Q: What chemical problem does this site pose for a binder?

A: The target, a phage gp6-like head-tail connector protein from Sporomusaceae, presents greasy helical surfaces next to acidic side chains and a loop with exposed backbone. A binder has to cover the former while supplying polar partners for the latter. All structures and outcomes here are computed, not measured.

Q: These are the starting sequences.

Target: MAILTDQEAADLLNYESAEEMPGKVTSIFLPAVNEYLKSATGKDWGTTTETYTAIDPVAKMAAGILLARWFEGTEEVGKATGLGITGLIAQLGAKYQQELQA

Binder, a 76-residue minibinder: SPPLSPEDEARIARLEEQIAGLRQRTREFVAELRDQYENASDDDKEQIEEIIEDGLRFFRRKVRLREERIERIRNQ

Structure prediction before any mutation:
């Protein structure tokens, strides 16, 4: 499942609507962001349940930063220069480990 | 300046909606990190502060881009 909706992705990228956004954002980049965060933290952050219908706001921010860097600035993504994103990923991973110990 | 066309008014309305959404996500993001800050170690508190600052800078940039577009539409 996607952490960001199509409209949320458009909001975070420089598009006025989801319809203006290239289809590869929703078909390739959004799934890749979800899989990266799942690999890095151990949790699928795009999953909701009947009881917990909201995606974690920190996970949405991490996904948005990754999406913007991967789609808009491929050279920066290739250099792994996201120092703020590293902290976000570490915080999400720690939160999930604490959930597992509850 | 000439009156705005219906198309330009619709563009401005969409941009304002995007700004509102970005601001709401910013509030939720900050609120979540502030909750975590209260129980964090001193080292983790410093890291959380940096995360908040970077996130705010990112959101402010995205909001500013929309504000600039609205101004260009209104001043054309």
């Amino acid at each position: 499942m996607a952490i960001l909706t199509d409209q949320e992705a458009a909001d975070l990228l420089n598009y006025e609507s989801a319809e203006e956004m290239p289809g590869k954002v929703t078909s390739i980049f959004l799934p890749a962001v979800n899989e990266y965060l799942k690999s890095a933290t151990g949790k699928d952050w795009g999953t909701t349940t009947e009881t917990y219908t909201a995606i974690d706001p920190v996970a949405k921010m991490a996904a948005g930063i990754l999406l913007a860097r991967w789609f808009e600035g491929t050279e920066e993504v290739g250099k792994a220069t996201g120092l703020g994103i590293t902290g976000l990923i570490a915080q999400l991973g720690a939160k999930y480990q604490q959930e597992l110990q509850a | 300046s000439p009156p705005l066309s219906p198309e330009d008014e619709a563009r401005i309305a969409r941009l304002e909606e995007q700004i509102a959404g970005l601001r709401q996500r910013t509030r939720e993001f900050v609120a979540e990190l502030r909750d975590q800050y209260e129980n964090a170690s001193d080292d983790d508190k410093e890291q959380i502060e940096e995360i908040i600052e970077d996130g705010l800078r990112f959101f402010r940039r995205k909001v500013r881009l929309r504000e600039e577009r609205i101004e260009r539409i209104r001043n054309q």

Each trial is compared with the parent, the best design so far. What does R69→S do in the binder's second helix?

A: It is predicted to bind worse. R69 hydrogen-bonds to target N14 and forms a salt bridge with target E16. Serine is short and uncharged, but the variant has no reliable pose to show what goes missing.

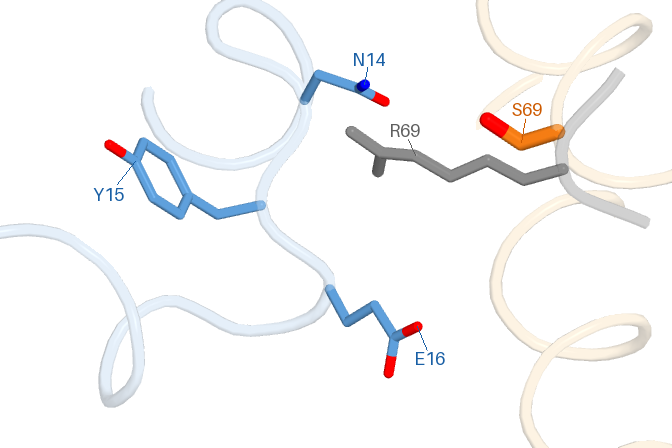
R69→S near target N14, Y15 and E16, with the old side chain gray, the new one orange and target residues blue. Dashes in these pictures mark polar contacts in a single prediction; the text follows the consensus of the predictions, so the two can differ.

Q: What about F29→M + E32→Y, in the first helix?

A: The pair is expected to reduce affinity. F29 rests against target V58, M61 and L88, while E32 pairs with target K95. Tyrosine gives up that charge, though the variant's placement is uncertain and either substitution could be responsible.

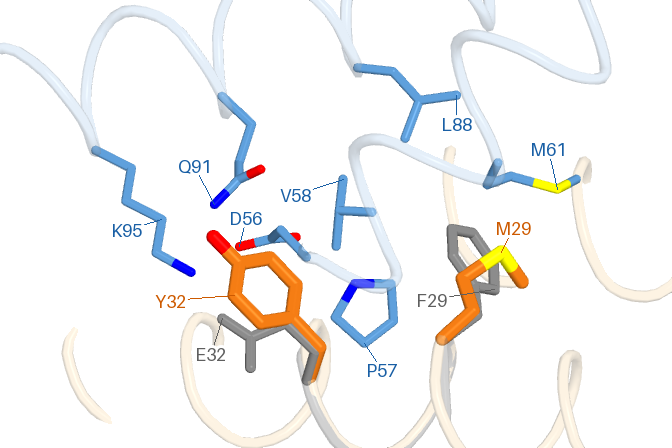
F29→M + E32→Y, laid onto the parent's pose, near target V58, M61, L88 and K95.

Q: And Q18→N + R66→H, one in each helix?

A: That is a large predicted gain, and it becomes the parent. N18 keeps Q18's hydrogen bonds to the backbone of target Y15 and E16, and trades one to D11 for one to Q7. R66 bonds to four target backbone positions; H66 keeps only D11, but also bonds to and lies against N14. Binder L22, F58 and K62 add contacts too. Shorter side chains may let the helices settle closer, although the credit cannot be divided.

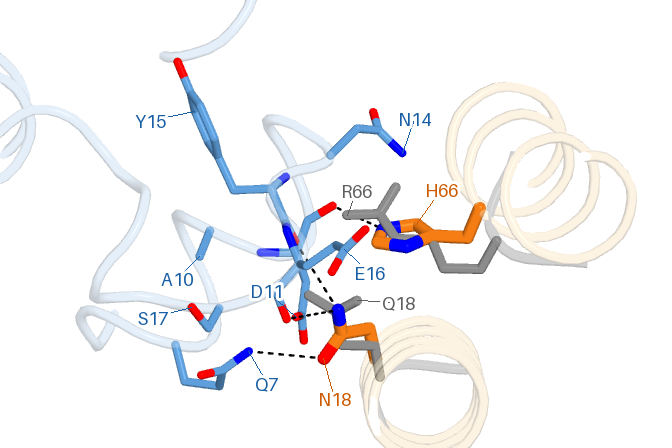
Q18→N + R66→H near target Q7, D11, N14, Y15 and E16.

Q: How does F29→R + D54→N fare?

A: It is predicted to bind much worse, with no dependable pose. Arginine would bring charge to the nonpolar target patch under F29, and asparagine alters a second-helix residue that hydrogen-bonds to the backbone of target G84. Either could matter.

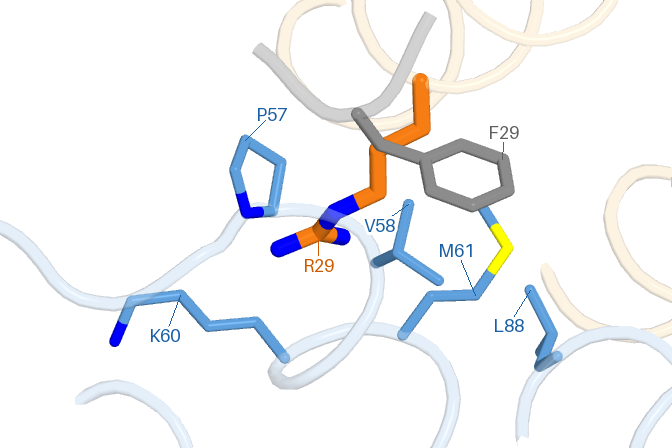
F29→R near target P57, V58, M61 and L88.

Q: What does F29→M do alone?

A: It gives a large predicted loss. Methionine still touches target P57 and M61 but misses V58 and L88, which the ring reaches. Binder Q36 also loses its hydrogen bond to target Q91, and binder E32 its contact with P57.

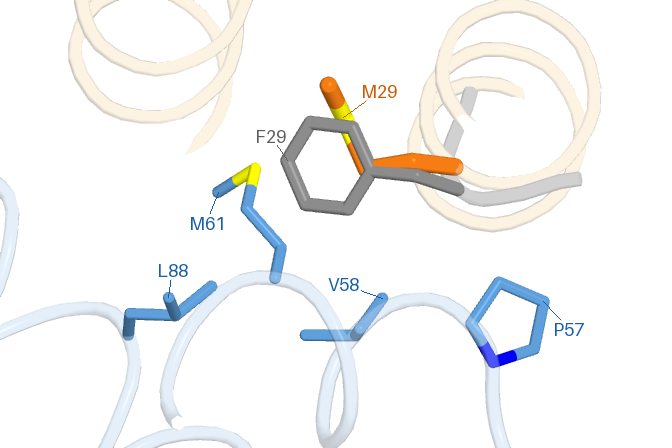
F29→M near target P57, V58, M61 and L88.

Q: What about R14→K + R25→Y, both in the first helix?

A: Affinity is expected to fall sharply. These arginines form salt bridges with target E16 and E8, respectively. Lysine keeps the charge and tyrosine drops it, but without a trustworthy pose neither can be singled out.

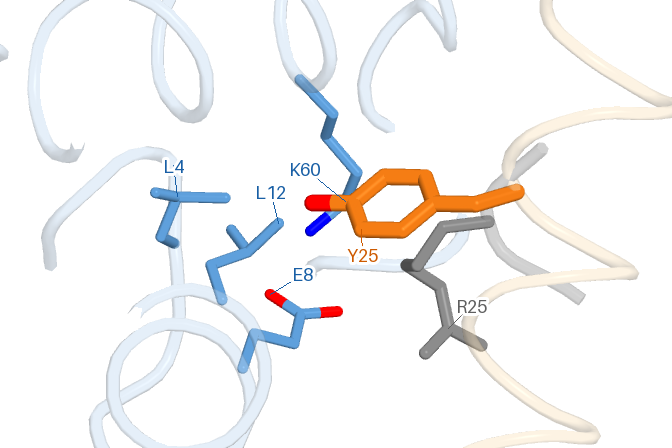
R25→Y near target L4, E8, L12 and K60.

Q: And F29→Q?

A: It is predicted to bind much better and is carried forward. Glutamine touches target P57 and M61, letting go of V58 and L88. Binder L33 now reaches M61 as binder F58 leaves it, and binder R61 gains a salt bridge with target E72. Methionine makes the same direct contacts, so these don't explain the difference; a polar tip may suit the edge of this patch.

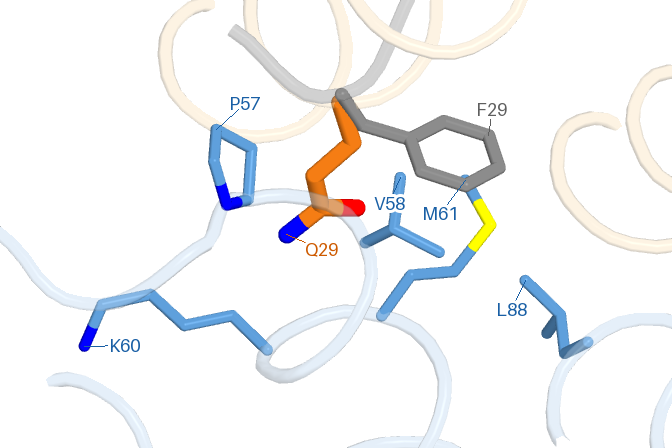
F29→Q near target P57, V58, M61 and L88.

Q: What happens with D54→T + H66→E in the second helix?

A: The result is a large predicted loss, and the pose is unresolved. Threonine may not reproduce D54's bond to target G84. Glutamate replaces H66's ring, which lies against target N14, and would put negative charge near target D11. Both are plausible causes.

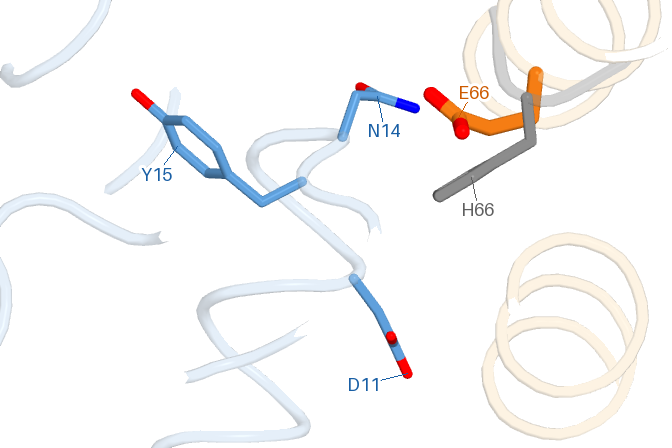
H66→E, laid onto the parent's pose, near target D11, N14 and Y15.

Q: And K62→Q, in the same helix?

A: This substitution is expected to reduce affinity greatly. K62 hydrogen-bonds to target N14 and the backbone of L12, rests on L12, and pairs with E72. No reliable pose emerges for glutamine, but the lysine's combination of reach and positive charge is probably what this spot needs.

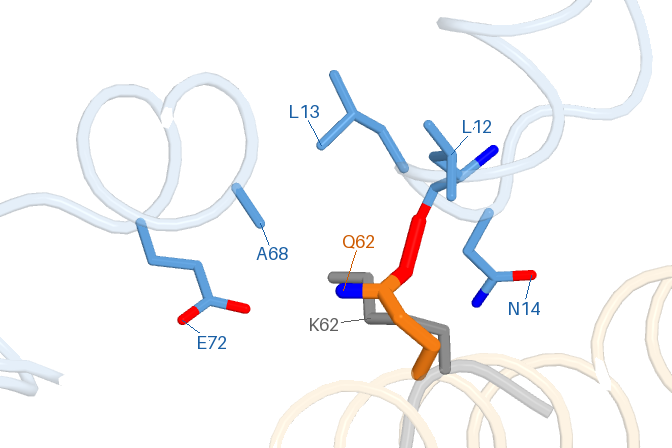
K62→Q near target L12, N14 and E72.

Q: What does R11→H do, early in the first helix?

A: Predicted binding is about the same, so the parent stays. Histidine still touches target E16, with a hydrogen bond replacing the salt bridge. Binder R14 also pairs with E16, which may make this charge dispensable.

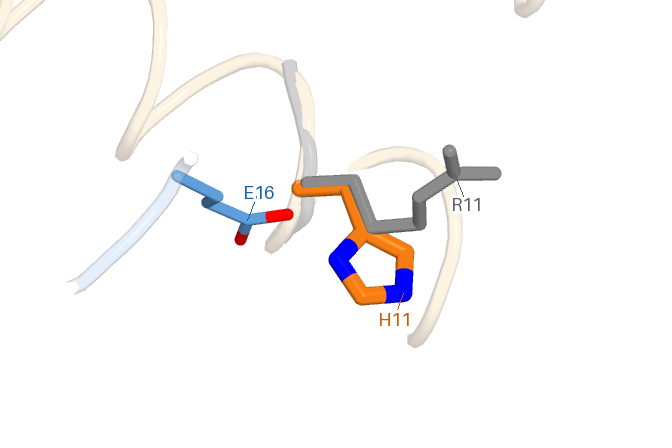
R11→H beside target E16.

Q: How about Q36→W + F58→L, one in each helix?

A: It is predicted to bind worse. Q36 only grazes the target, whereas tryptophan covers V58, Q91, L92 and K95. But F58 sits against target L12, G64, I65 and A68, and leucine merely brushes I65 and V77. Losing the ring's packing plausibly outweighs the new contacts, though neither substitution is tested alone.

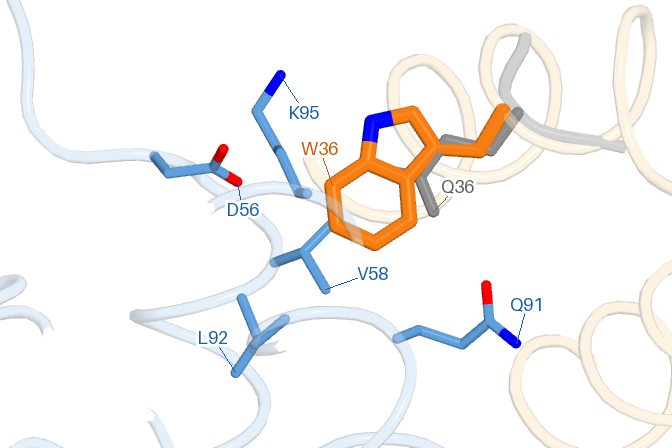
Q36→W near target V58, Q91, L92 and K95.

Q: And R69→N?

A: Affinity is expected to be essentially unchanged. Asparagine gives up the salt bridge with target E16 and only skims N14. That bridge therefore seems optional in this parent, and the contacts don't explain why serine fares worse in the starting design.

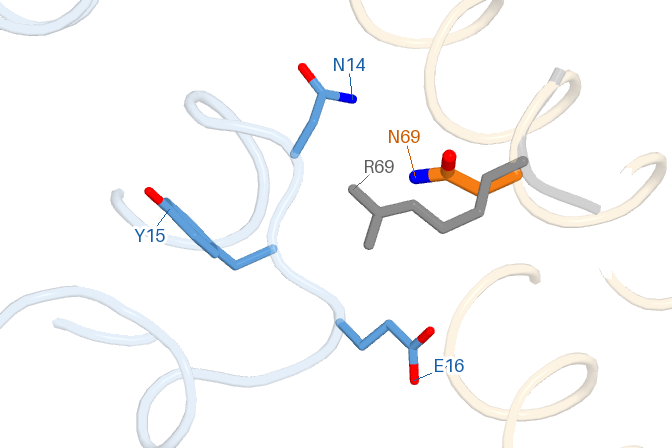
R69→N near target N14, Y15 and E16.

Q: What about L22→V in the first helix?

A: It makes little predicted difference and is not kept. Valine touches target D11 and L12 just as leucine does, so a smaller aliphatic group seems sufficient. Binder R61 loses its bridge to target E72 at no evident cost.

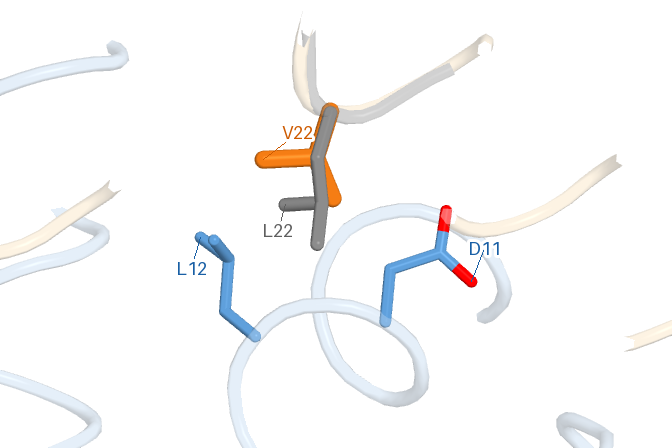
L22→V beside target D11 and L12.

Q: And R14→N + L22→F?

A: That variant is predicted to bind far worse and cannot be placed with confidence. Asparagine removes a charge partner of target E16, while phenylalanine may crowd target D11 and L12. Their effects cannot be separated.

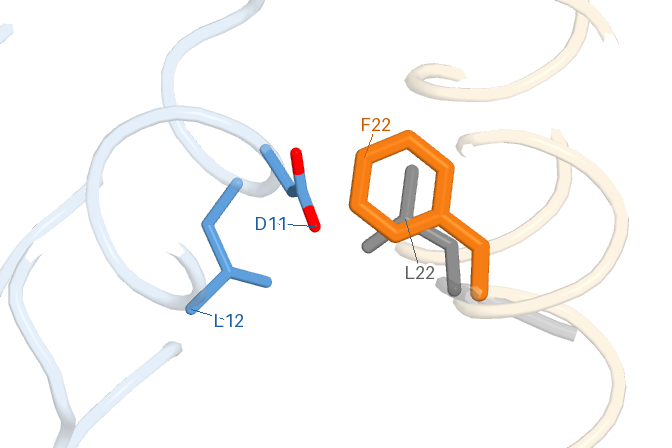
L22→F beside target D11 and L12.

Q: What does E50→L do in the second helix?

A: It brings a large predicted loss. Leucine settles against target L83, which glutamate hardly reaches. Binder R61 loses its bridge to target E72, but that also happens with L22→V, so the contacts leave this result unexplained.

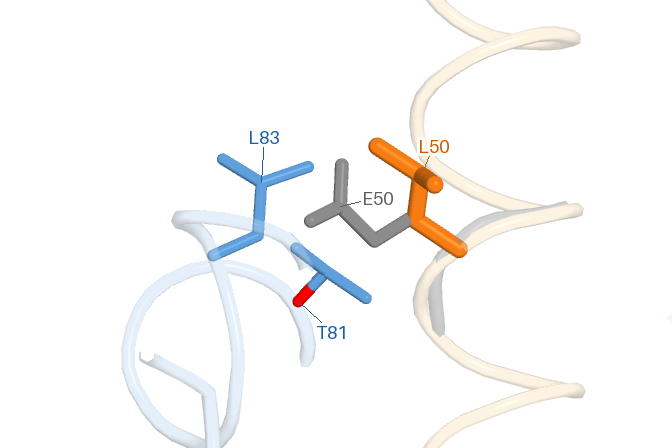
E50→L near target T81 and L83.

Q: How does L22→Y + E28→F fare, in the first helix?

A: Affinity is expected to drop steeply, and no convincing pose is found. E28 makes only glancing contact with target P57, whereas L22 is tucked against target D11 and L12. A ring at binder position 22 may again be too bulky, but a second substitution clouds both cases.

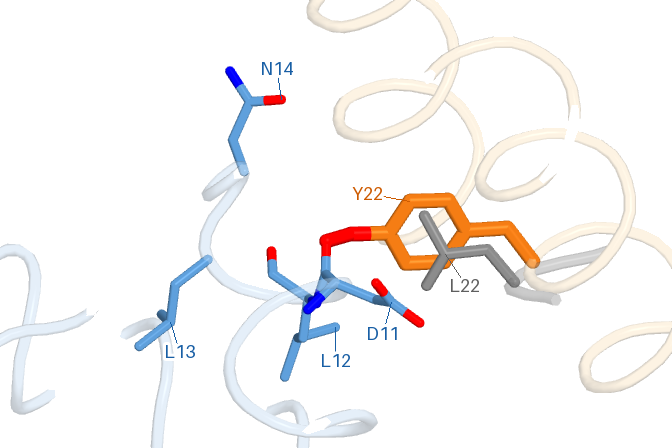
L22→Y near target D11, L12, L13 and N14.

Q: And Q36→E + Q47→R, one in each helix?

A: The pair is expected to enhance affinity and becomes the parent. Where Q36 makes only light contact, E36 hydrogen-bonds to target Q91 and forms a salt bridge with K95, despite the like charge of target D56 nearby. R47 keeps Q47's contacts with target G87 and Q91 and extends to A90. Binder I51 also reaches Q91. Charge pairing and wider coverage may both contribute.

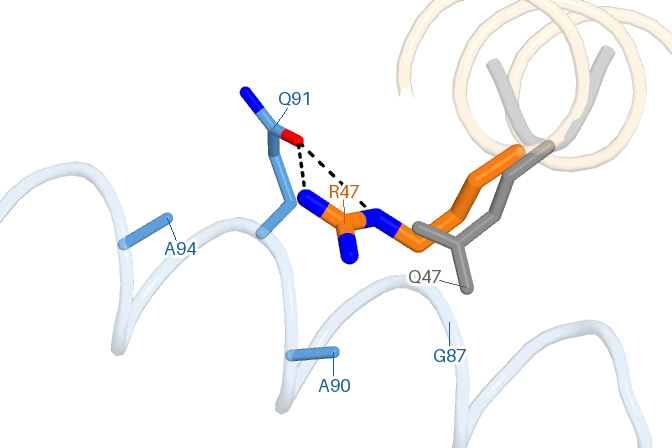
Q47→R near target G87, A90, Q91 and A94.

Q: Which design is best overall?

A: The one carrying Q18→N + F29→Q + Q36→E + Q47→R + R66→H. It is predicted to bind far better than the start, with a confidently modelled interface.

Final binder: SPPLSPEDEARIARLEENIAGLRQRTREQVAELRDEYENASDDDKERIEEIIEDGLRFFRRKVRLHEERIERIRNQ

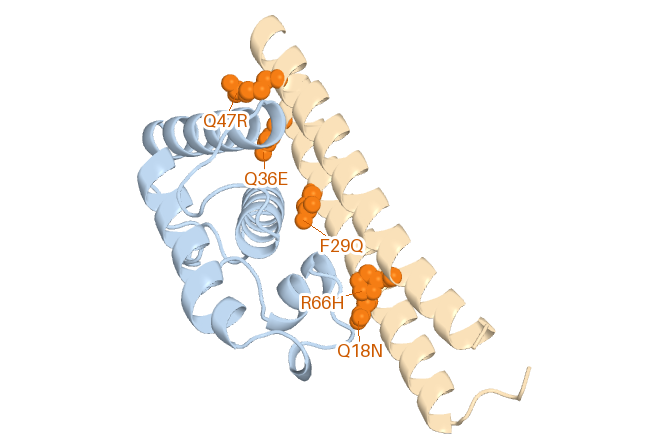
The whole final complex, with the target pale blue, the binder pale orange and side chains that differ from the start as orange spheres.

Q: What does this target want from a binder?

A: Around target D11 to E16, the predictions favor a lysine at binder position 62, also reaching target E72, and compact hydrogen-bonding residues at binder 18 and 66, supported as a pair. Binder 22 accepts leucine or valine, and binder 11 and 69 can each spare their charge.

Across the target's helices, they favor glutamine at binder 29 beside target P57 and M61, and glutamate at binder 36 facing K95 together with arginine at 47 over G87 to Q91. Binder F58, D54, E32 and the arginines at 14 and 25 look worth keeping, though each is changed only in combination.

The predictions argue against methionine at binder 29, leucine at 50, glutamine at 62, serine at 69 and, less certainly, aromatic rings at 22. Added hydrophobic contact alone is no guarantee of a predicted gain here.